Designing a nanobody against an unannotated Actinomycetota protein

Target, possibly one domain of the protein: MAMKIRQRGWSVVRVEGLSMIPTLAPDERALVHWGAEVGLGDVVVARRMDRPELLLVKRLVRSEGDGWWLEGDNPGASDDSRAFGAVETDAVIGKVVARWAGWKFVRL

Starting nanobody, numbered sequentially rather than by an antibody scheme: QVQLVESGGGLVQAGGSLRLSCAASGSISNFWLVGWYRQAPGKQRELVAAILIGGETEYADSVKGRFTLSRDNAKNTVYLQMNSLKPEDTAVYYCNVMGEDEYWGQGTQVTVSS

Structure prediction before any mutation:
């Protein structure tokens, strides 16, 4: 099995795109806990099986079937489960736990 | 609950140095951020320096090259070495740890005179 981007650990990542405004804005830095357990309401990092090179940052809204229903906080700019349905649980590979908000590091 | 106690503040002339210490009553190794903020009169509190849980350090642009953050996990203590101090560094300095819970110290005054 090829290794995913990370199995465990922590990274600071740069937010791209508009789908999580106002929770995460483009070019903000955020702290990701790779491999963390996730739950409803968490902001998560996911990778779809059909597009393994693309990482998505979305909110975990609910469970649906055997998977997770993911939505961007900015619905007008988000391509998410409203279009492609729930993702499998193993598609969620990390949790975004904090962001850099100007002068402060803020918990999500 | 974790309690944080700062020490090492005081009055120093511009160009001088101070070392701030923050002693924690318990382990701080699992917090996402451990570091220092400061607040000058009439201004918003701002991050000065932090160690993130992944090992990355962050410094405000205004202190880079002058301030050095370190910690001793065995002693549950965080240090801020402040060199080449300027009057603009005058502020109350606060120790902070943030993760699932967030804790602050009471603050220690640093005053840099011309």

All structures and outcomes here are computed, and none has been checked by experiment.

What happens when the starting nanobody takes W32F, M98N and E102D? Predicted binding is reduced. In CDR1, Phe32 keeps the tryptophan's contacts with target Trp10 and Leu31, but trades Val97 and Arg107 for Phe105. In CDR3, Asn98 gives up methionine's packing against target Phe105 and Arg107, and Asp102 loses the salt bridge to target Lys104. The binder shifts, perhaps because all three side chains are shorter.

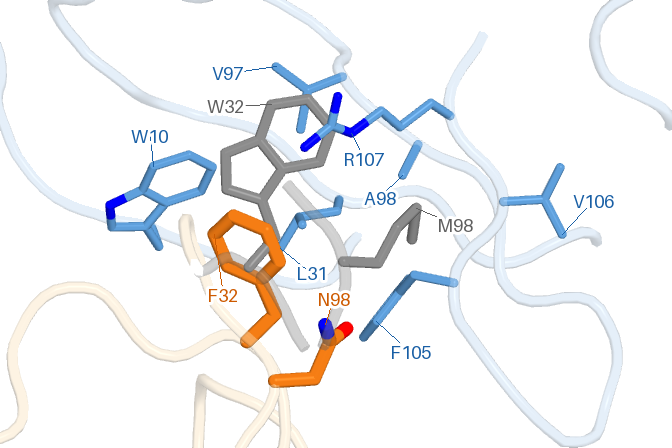
W32F and M98N near target Trp10, Leu31, Phe105 and Arg107, with old side chains gray, new ones orange and target residues blue. Here and below, any dashes link polar atoms that lie close in one sampled model; the text goes by what most predictions agree on, which may be fewer bonds.

How does the same parent fare with G54D, E58D and D101Y? The predicted effect is negative. In CDR2, Asp54 gains contact with target Trp10, while Asp58 keeps the salt bridge to target Arg29 but no longer reaches target Trp100. Binder position 101 only grazes target Arg107 either way. The lost packing, or a charge placed against an aromatic ring, may be the cost.

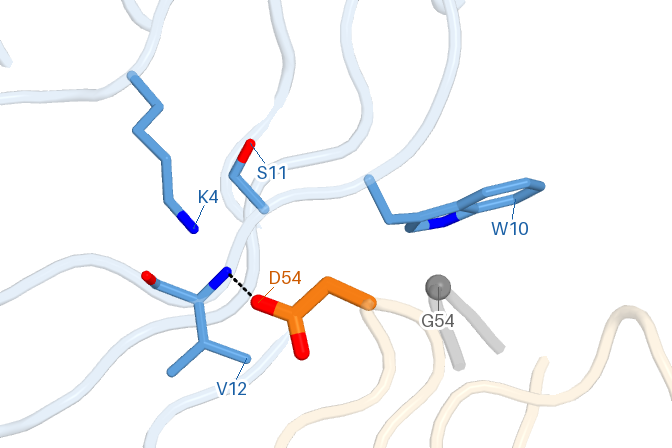
G54D beside target Trp10, Ser11 and Val12.

What if only W32F and E102D are made? The pair is predicted to be severely damaging, and no reliable pose emerges. Both remove side chains that gripped the target, a broad indole and a glutamate reaching Lys104. Contacts do not explain why this candidate does worse than the one that also carried M98N.

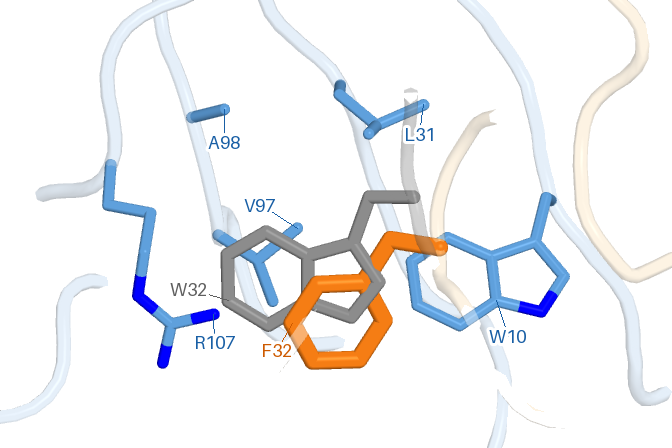
W32F with target Trp10, Leu31, Val97 and Arg107.

What do L33V in CDR1 and I53L in CDR2 do? Predicted affinity increases, and this candidate becomes the parent. Val33 eases away from target Phe105, and Leu53 lies against target Trp10 as isoleucine did. Elsewhere, binder Asn96 gains a hydrogen bond to target Lys104, while binder Trp32 loses target Leu31. Small packing adjustments may be responsible, but neither mutation can be credited alone.

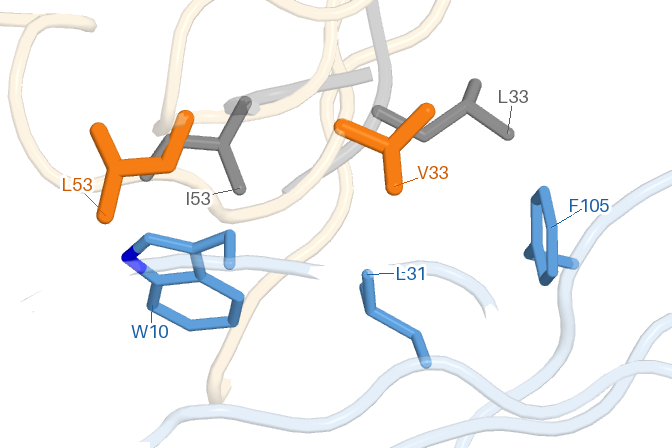
I53L and L33V with target Trp10, Leu31 and Phe105.

How does this parent respond to E58D and M98V? Predicted binding is reduced, and the nanobody docks differently. Asp58 pairs with target Arg8 instead of Arg29, and Val98 meets target Ser11 instead of Phe105, Val106 and Arg107. The shorter side chains may be unable to hold the original arrangement.

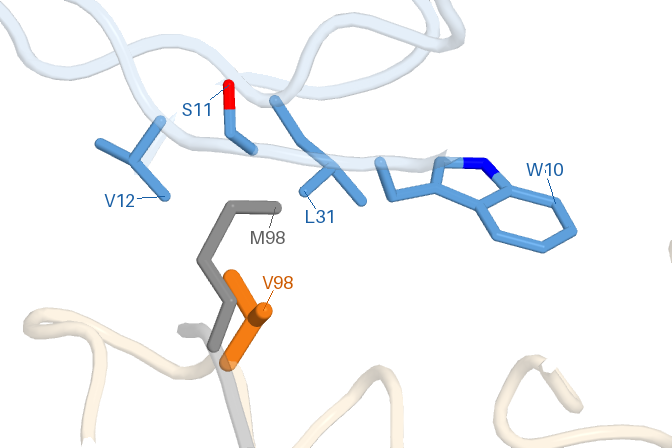
M98V with target Trp10, Ser11, Val12 and Leu31, the old binder laid onto the new pose.

What follows from L53I, M98N and E102D? Predicted affinity decreases. Ile53 still rests on target Trp10, but Asn98 surrenders methionine's packing and Asp102 the salt bridge to target Lys104. As the binder shifts, its framework residues Tyr37 and Arg45 lose their packing on target Lys104 and Trp103. The CDR3 changes look the likelier cause.

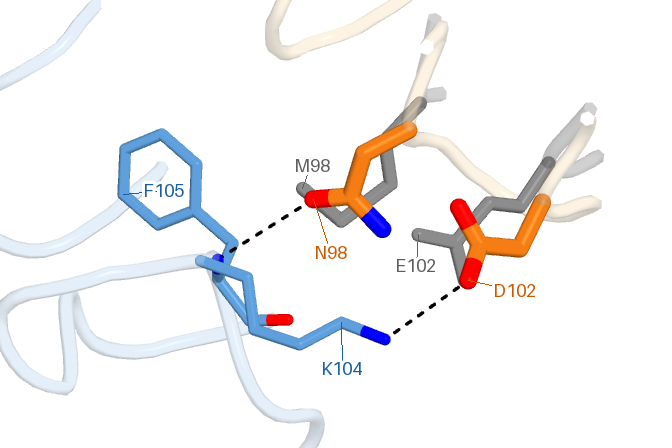
M98N and E102D near target Lys104 and Phe105, the old binder laid onto the new pose.

Consider G54R, G99P and E102L: what is their effect? It is predicted to be strongly negative, with no dependable pose. Leucine cannot replace the charge pairing of binder Glu102 with target Lys104. Both glycines had only brushed the target, but proline restricts the backbone and arginine adds bulk and charge, so any of the three could contribute.

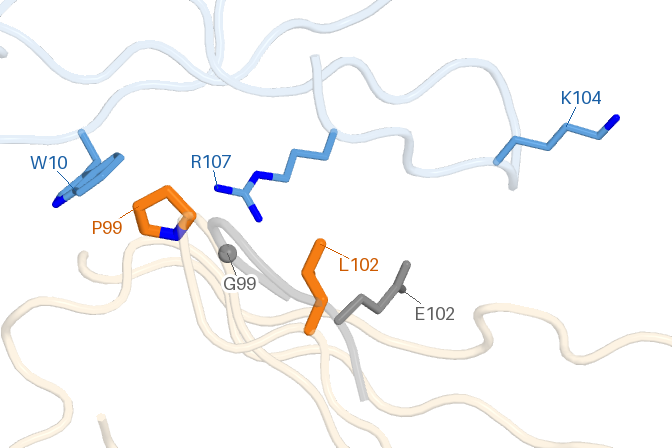
G99P and E102L with target Trp10, Lys104 and Arg107.

Where do V33F and D101G lead? Predicted binding is greatly reduced, and the binder cannot be placed with confidence. Binder Val33 sat at the fringe of target Leu31 and Phe105, and Asp101 at the fringe of target Arg107. Such light contacts explain little, though a ring might crowd the site and glycine might loosen CDR3.

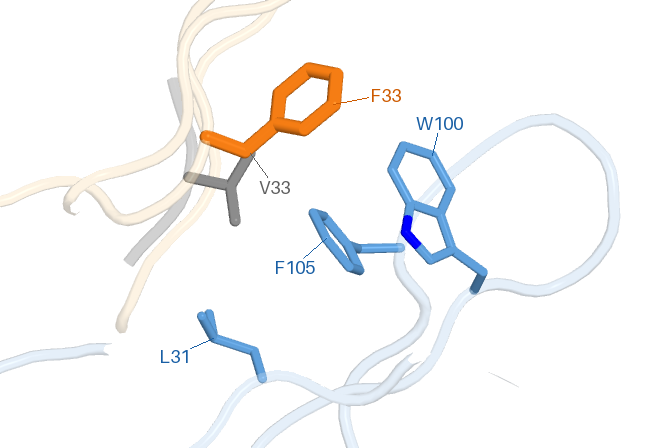
V33F among target Leu31, Trp100 and Phe105.

What about N96A, E100D and E102R, all in CDR3? These are predicted to be highly damaging, leaving no trustworthy pose. Binder Asn96 and Glu102 both engaged target Lys104; alanine cannot make that hydrogen bond, and arginine would repel the lysine. Binder Glu100 bonded to target Arg107 through its backbone, which aspartate could in principle still do.

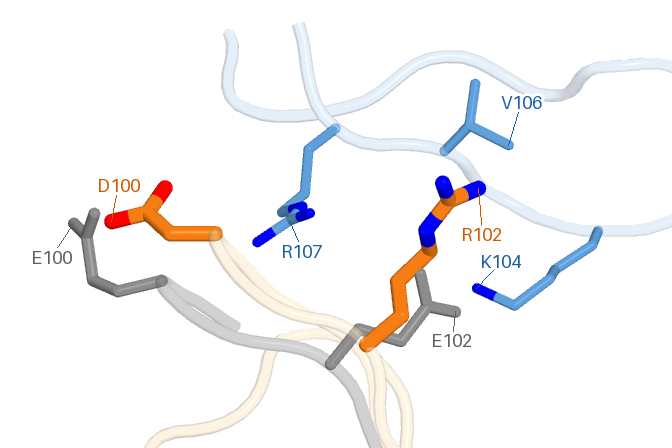
E100D and E102R near target Lys104, Val106 and Arg107, the candidate laid onto the parent's pose.

How do E58R and G99D affect the parent? Predicted affinity falls sharply. Arg58 puts a positive charge beside target Arg29, turning a salt bridge into a likely repulsion. Asp99 gains no real hold on target Arg107, and the binder's Asn96 and Met98 lose target Lys104 and Val106, respectively.

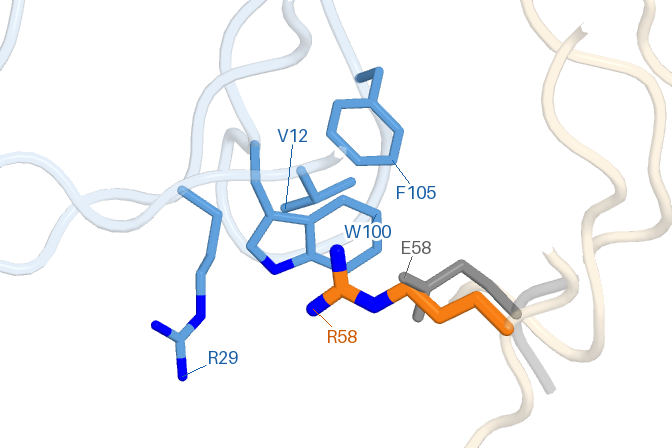
E58R with target Val12, Arg29, Trp100 and Phe105.

What comes of W32F, L52P and E100K? The predicted effect is strongly negative, and the pose changes. Phe32 leaves target Trp10 and Val97, Pro52 contacts target Trp10 where leucine met Leu31, and Lys100 abandons target Arg107 for Arg29 and Trp100. These new contacts apparently do not make up for the old arrangement.

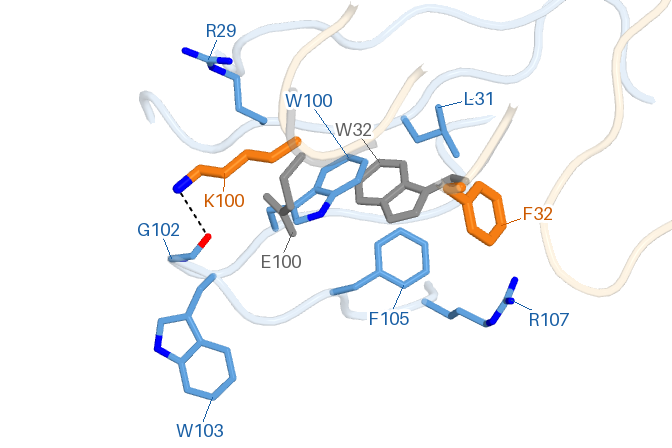
W32F and E100K with target Arg29, Leu31, Trp100 and Phe105, the old binder laid onto the new pose.

What is the result of L53N with E100D? Predicted binding is much reduced. Asn53 still touches target Trp10 and Asp100 keeps the backbone bond to target Arg107, though the binder's Asn96 loses target Lys104 and its Met98 loses Arg107. A polar amide is plausibly a poorer partner for the tryptophan than leucine: touching a residue is not the same as suiting it.

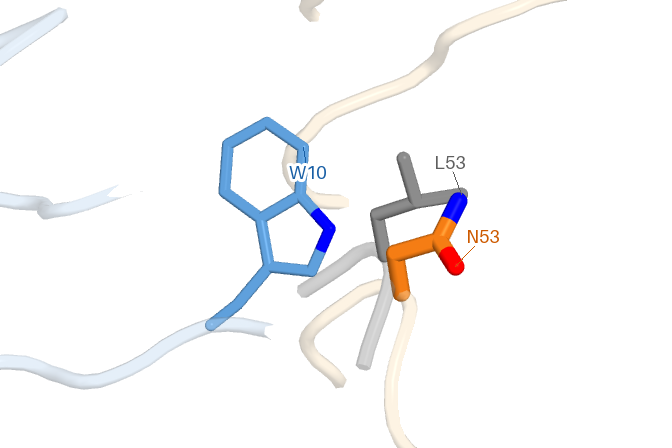
L53N against target Trp10.

How does a candidate with W32F and G54V compare? Predicted affinity drops steeply, and no convincing pose is found. The parent's Trp32 spanned target Trp10, Val97 and Arg107, whereas its Gly54 hardly met Trp10. Every candidate with Phe32 so far has lost ground, which points to the smaller ring without isolating it.

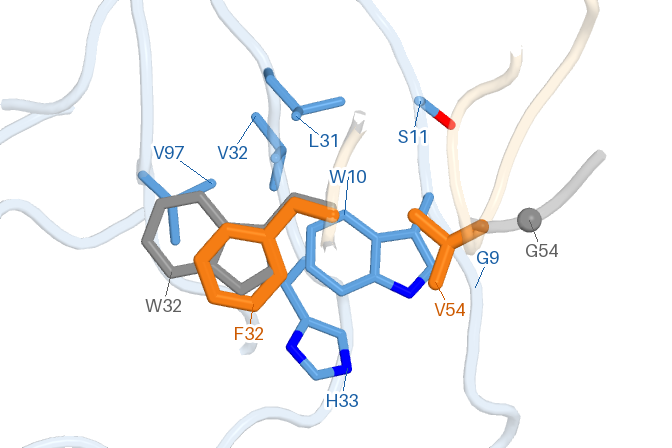
W32F and G54V near target Trp10, Leu31 and Val97, the candidate laid onto the parent's pose.

What do V33L and M98F bring? They are predicted to be tolerated, with binding about unchanged, so the parent stays. Leu33 regains target Phe105, and Phe98 adds target Ala98 to methionine's contacts. Packing grows elsewhere too, but binder Asn96 loses its bond to target Lys104, and the gains and losses may cancel.

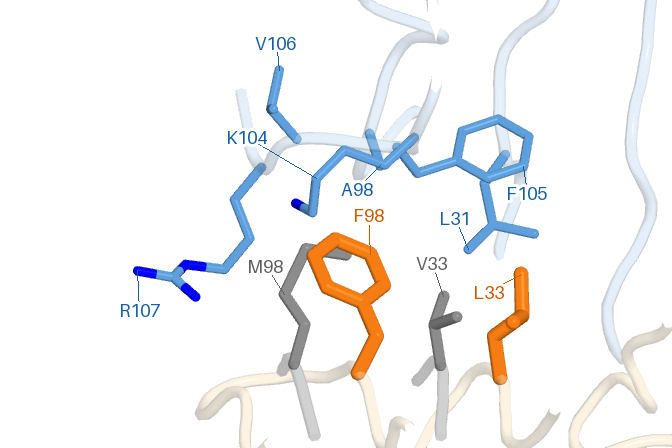
M98F and V33L with target Leu31, Ala98, Phe105 and Arg107.

What happens with G54W, T57I and M98L? Predicted binding is improved, and all three pass into the new parent. Where glycine offered almost nothing, Trp54 covers target Trp10, Ser11, Val12 and Leu31. Position 57 makes no lasting contact before or after, and Leu98 keeps only target Phe105, while binder Trp32 picks up target Leu31 and Ala98. Burying the largely hydrophobic patch under Trp54 is the likeliest benefit, though that mutation is not tested alone.

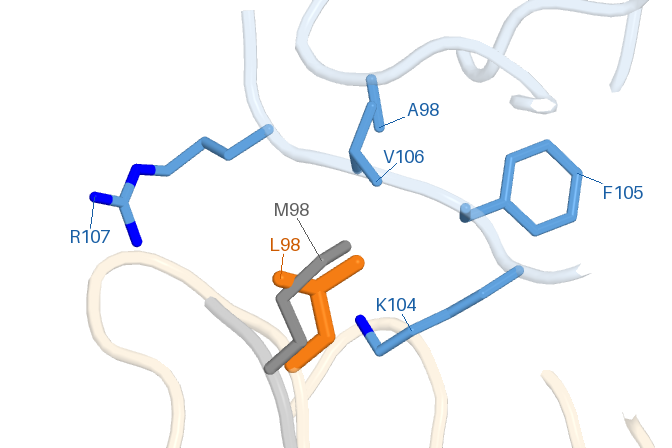
M98L beside target Ala98, Phe105, Val106 and Arg107.

How does this parent take L52F and L53I? The pair is predicted to be advantageous and is carried forward. Binder Leu52 only skimmed target Val12 and Phe105, whereas phenylalanine packs against both. Ile53 keeps target Trp10, so the gain probably comes from the larger ring filling a hydrophobic gap.

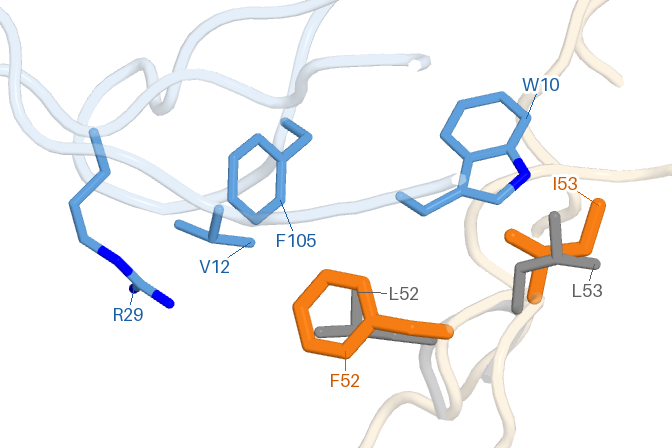
L52F and L53I with target Trp10, Val12 and Phe105.

What is the effect of W32F, E58R and E100Q? Predicted affinity decreases greatly, and no credible pose remains. The parent's Trp32 lay across target Trp10, Leu31, Val97, Ala98 and Arg107, and its Glu58 paired with target Arg29. Shrinking one and reversing the other's charge probably matters more than the change at binder position 100, whose bond used the backbone.

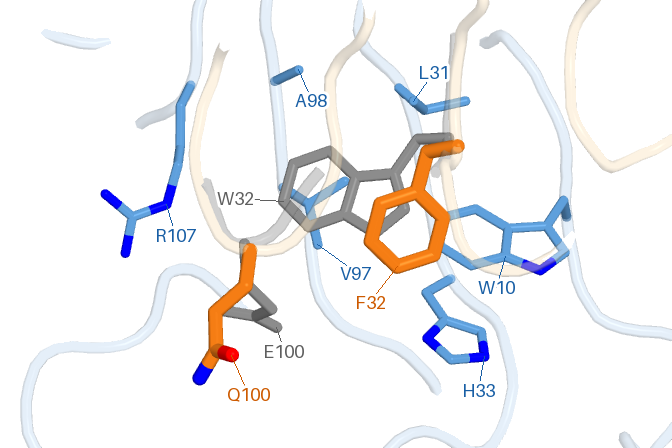
W32F and E100Q near target Trp10, Val97 and Arg107, the candidate laid onto the parent's pose.

What about L98F together with G99D? The combination is predicted to be very damaging. Phe98 extends leucine's contact with target Phe105 to Ala98, Val106 and Arg107, and Asp99 only skirts Arg107, so contacts do not explain the loss. Phe98 was tolerated in an earlier candidate, which casts suspicion on replacing the flexible glycine.

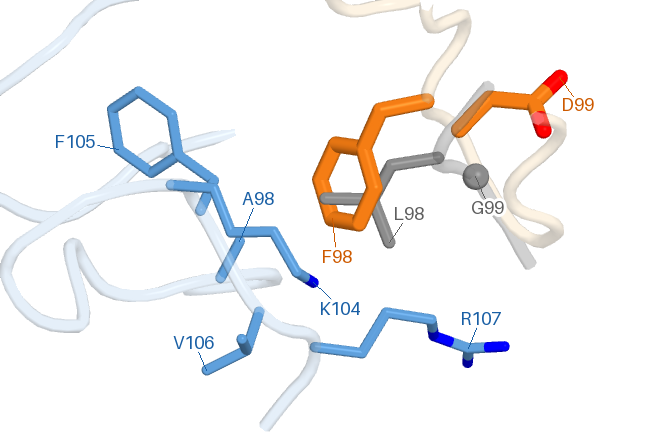
L98F and G99D with target Ala98, Phe105, Val106 and Arg107.

How do F52L and L98N fare? Predicted binding is sharply reduced. Leu52 lets go of target Val12 and Phe105, and Asn98 swaps packing on Phe105 for a hydrogen bond to its backbone. The binder's Glu58 also loses target Arg29, and its Leu47 loses target Trp100. The new polar bonding seems a poor trade for hydrophobic cover.

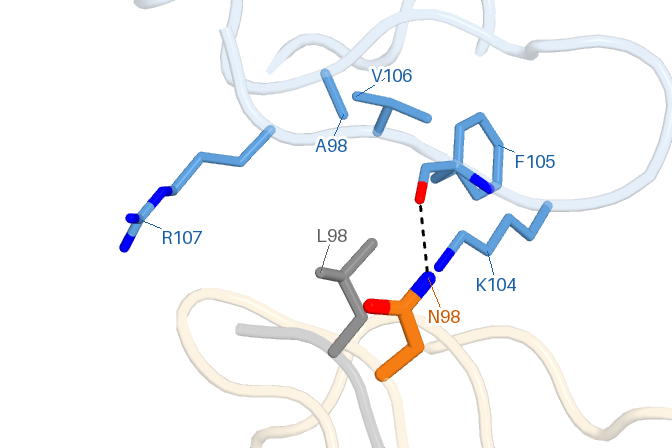
L98N near target Lys104, Phe105 and Val106.

The best design is therefore the parent made by L52F and L53I. It differs from the start by L33V, L52F, G54W, T57I and M98L, and has a confidently modelled interface and far better predicted binding.

Its sequence: QVQLVESGGGLVQAGGSLRLSCAASGSISNFWVVGWYRQAPGKQRELVAAIFIWGEIEYADSVKGRFTLSRDNAKNTVYLQMNSLKPEDTAVYYCNVLGEDEYWGQGTQVTVSS

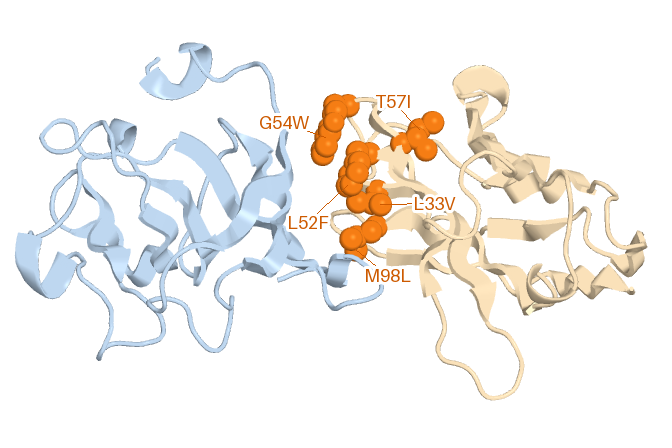
The whole final complex, target pale blue and binder pale orange, with side chains that differ from the start as orange spheres.

The predictions favor broad hydrophobic cover of the target's strands around Trp10, Val12, Leu31, Val97 and Phe105. On the binder, that means tryptophan at 32 and 54, phenylalanine at 52, isoleucine or leucine at 53, and a sizeable nonpolar residue such as leucine at 98. Framework Tyr37, Arg45, Leu47 and Trp104 complete the interface against target Trp100, Trp103 and Lys104.

They also favor glutamates at binder 58 and 102, paired with target Arg29 and Lys104, and keeping binder Gly99 and Glu100, whose backbone bonds to target Arg107. Although the mutations were always tested in groups, the results argue against shortening or reversing those acidic side chains, shrinking binder Trp32, placing polar residues at 53 or 98, or putting a bulky ring at 33.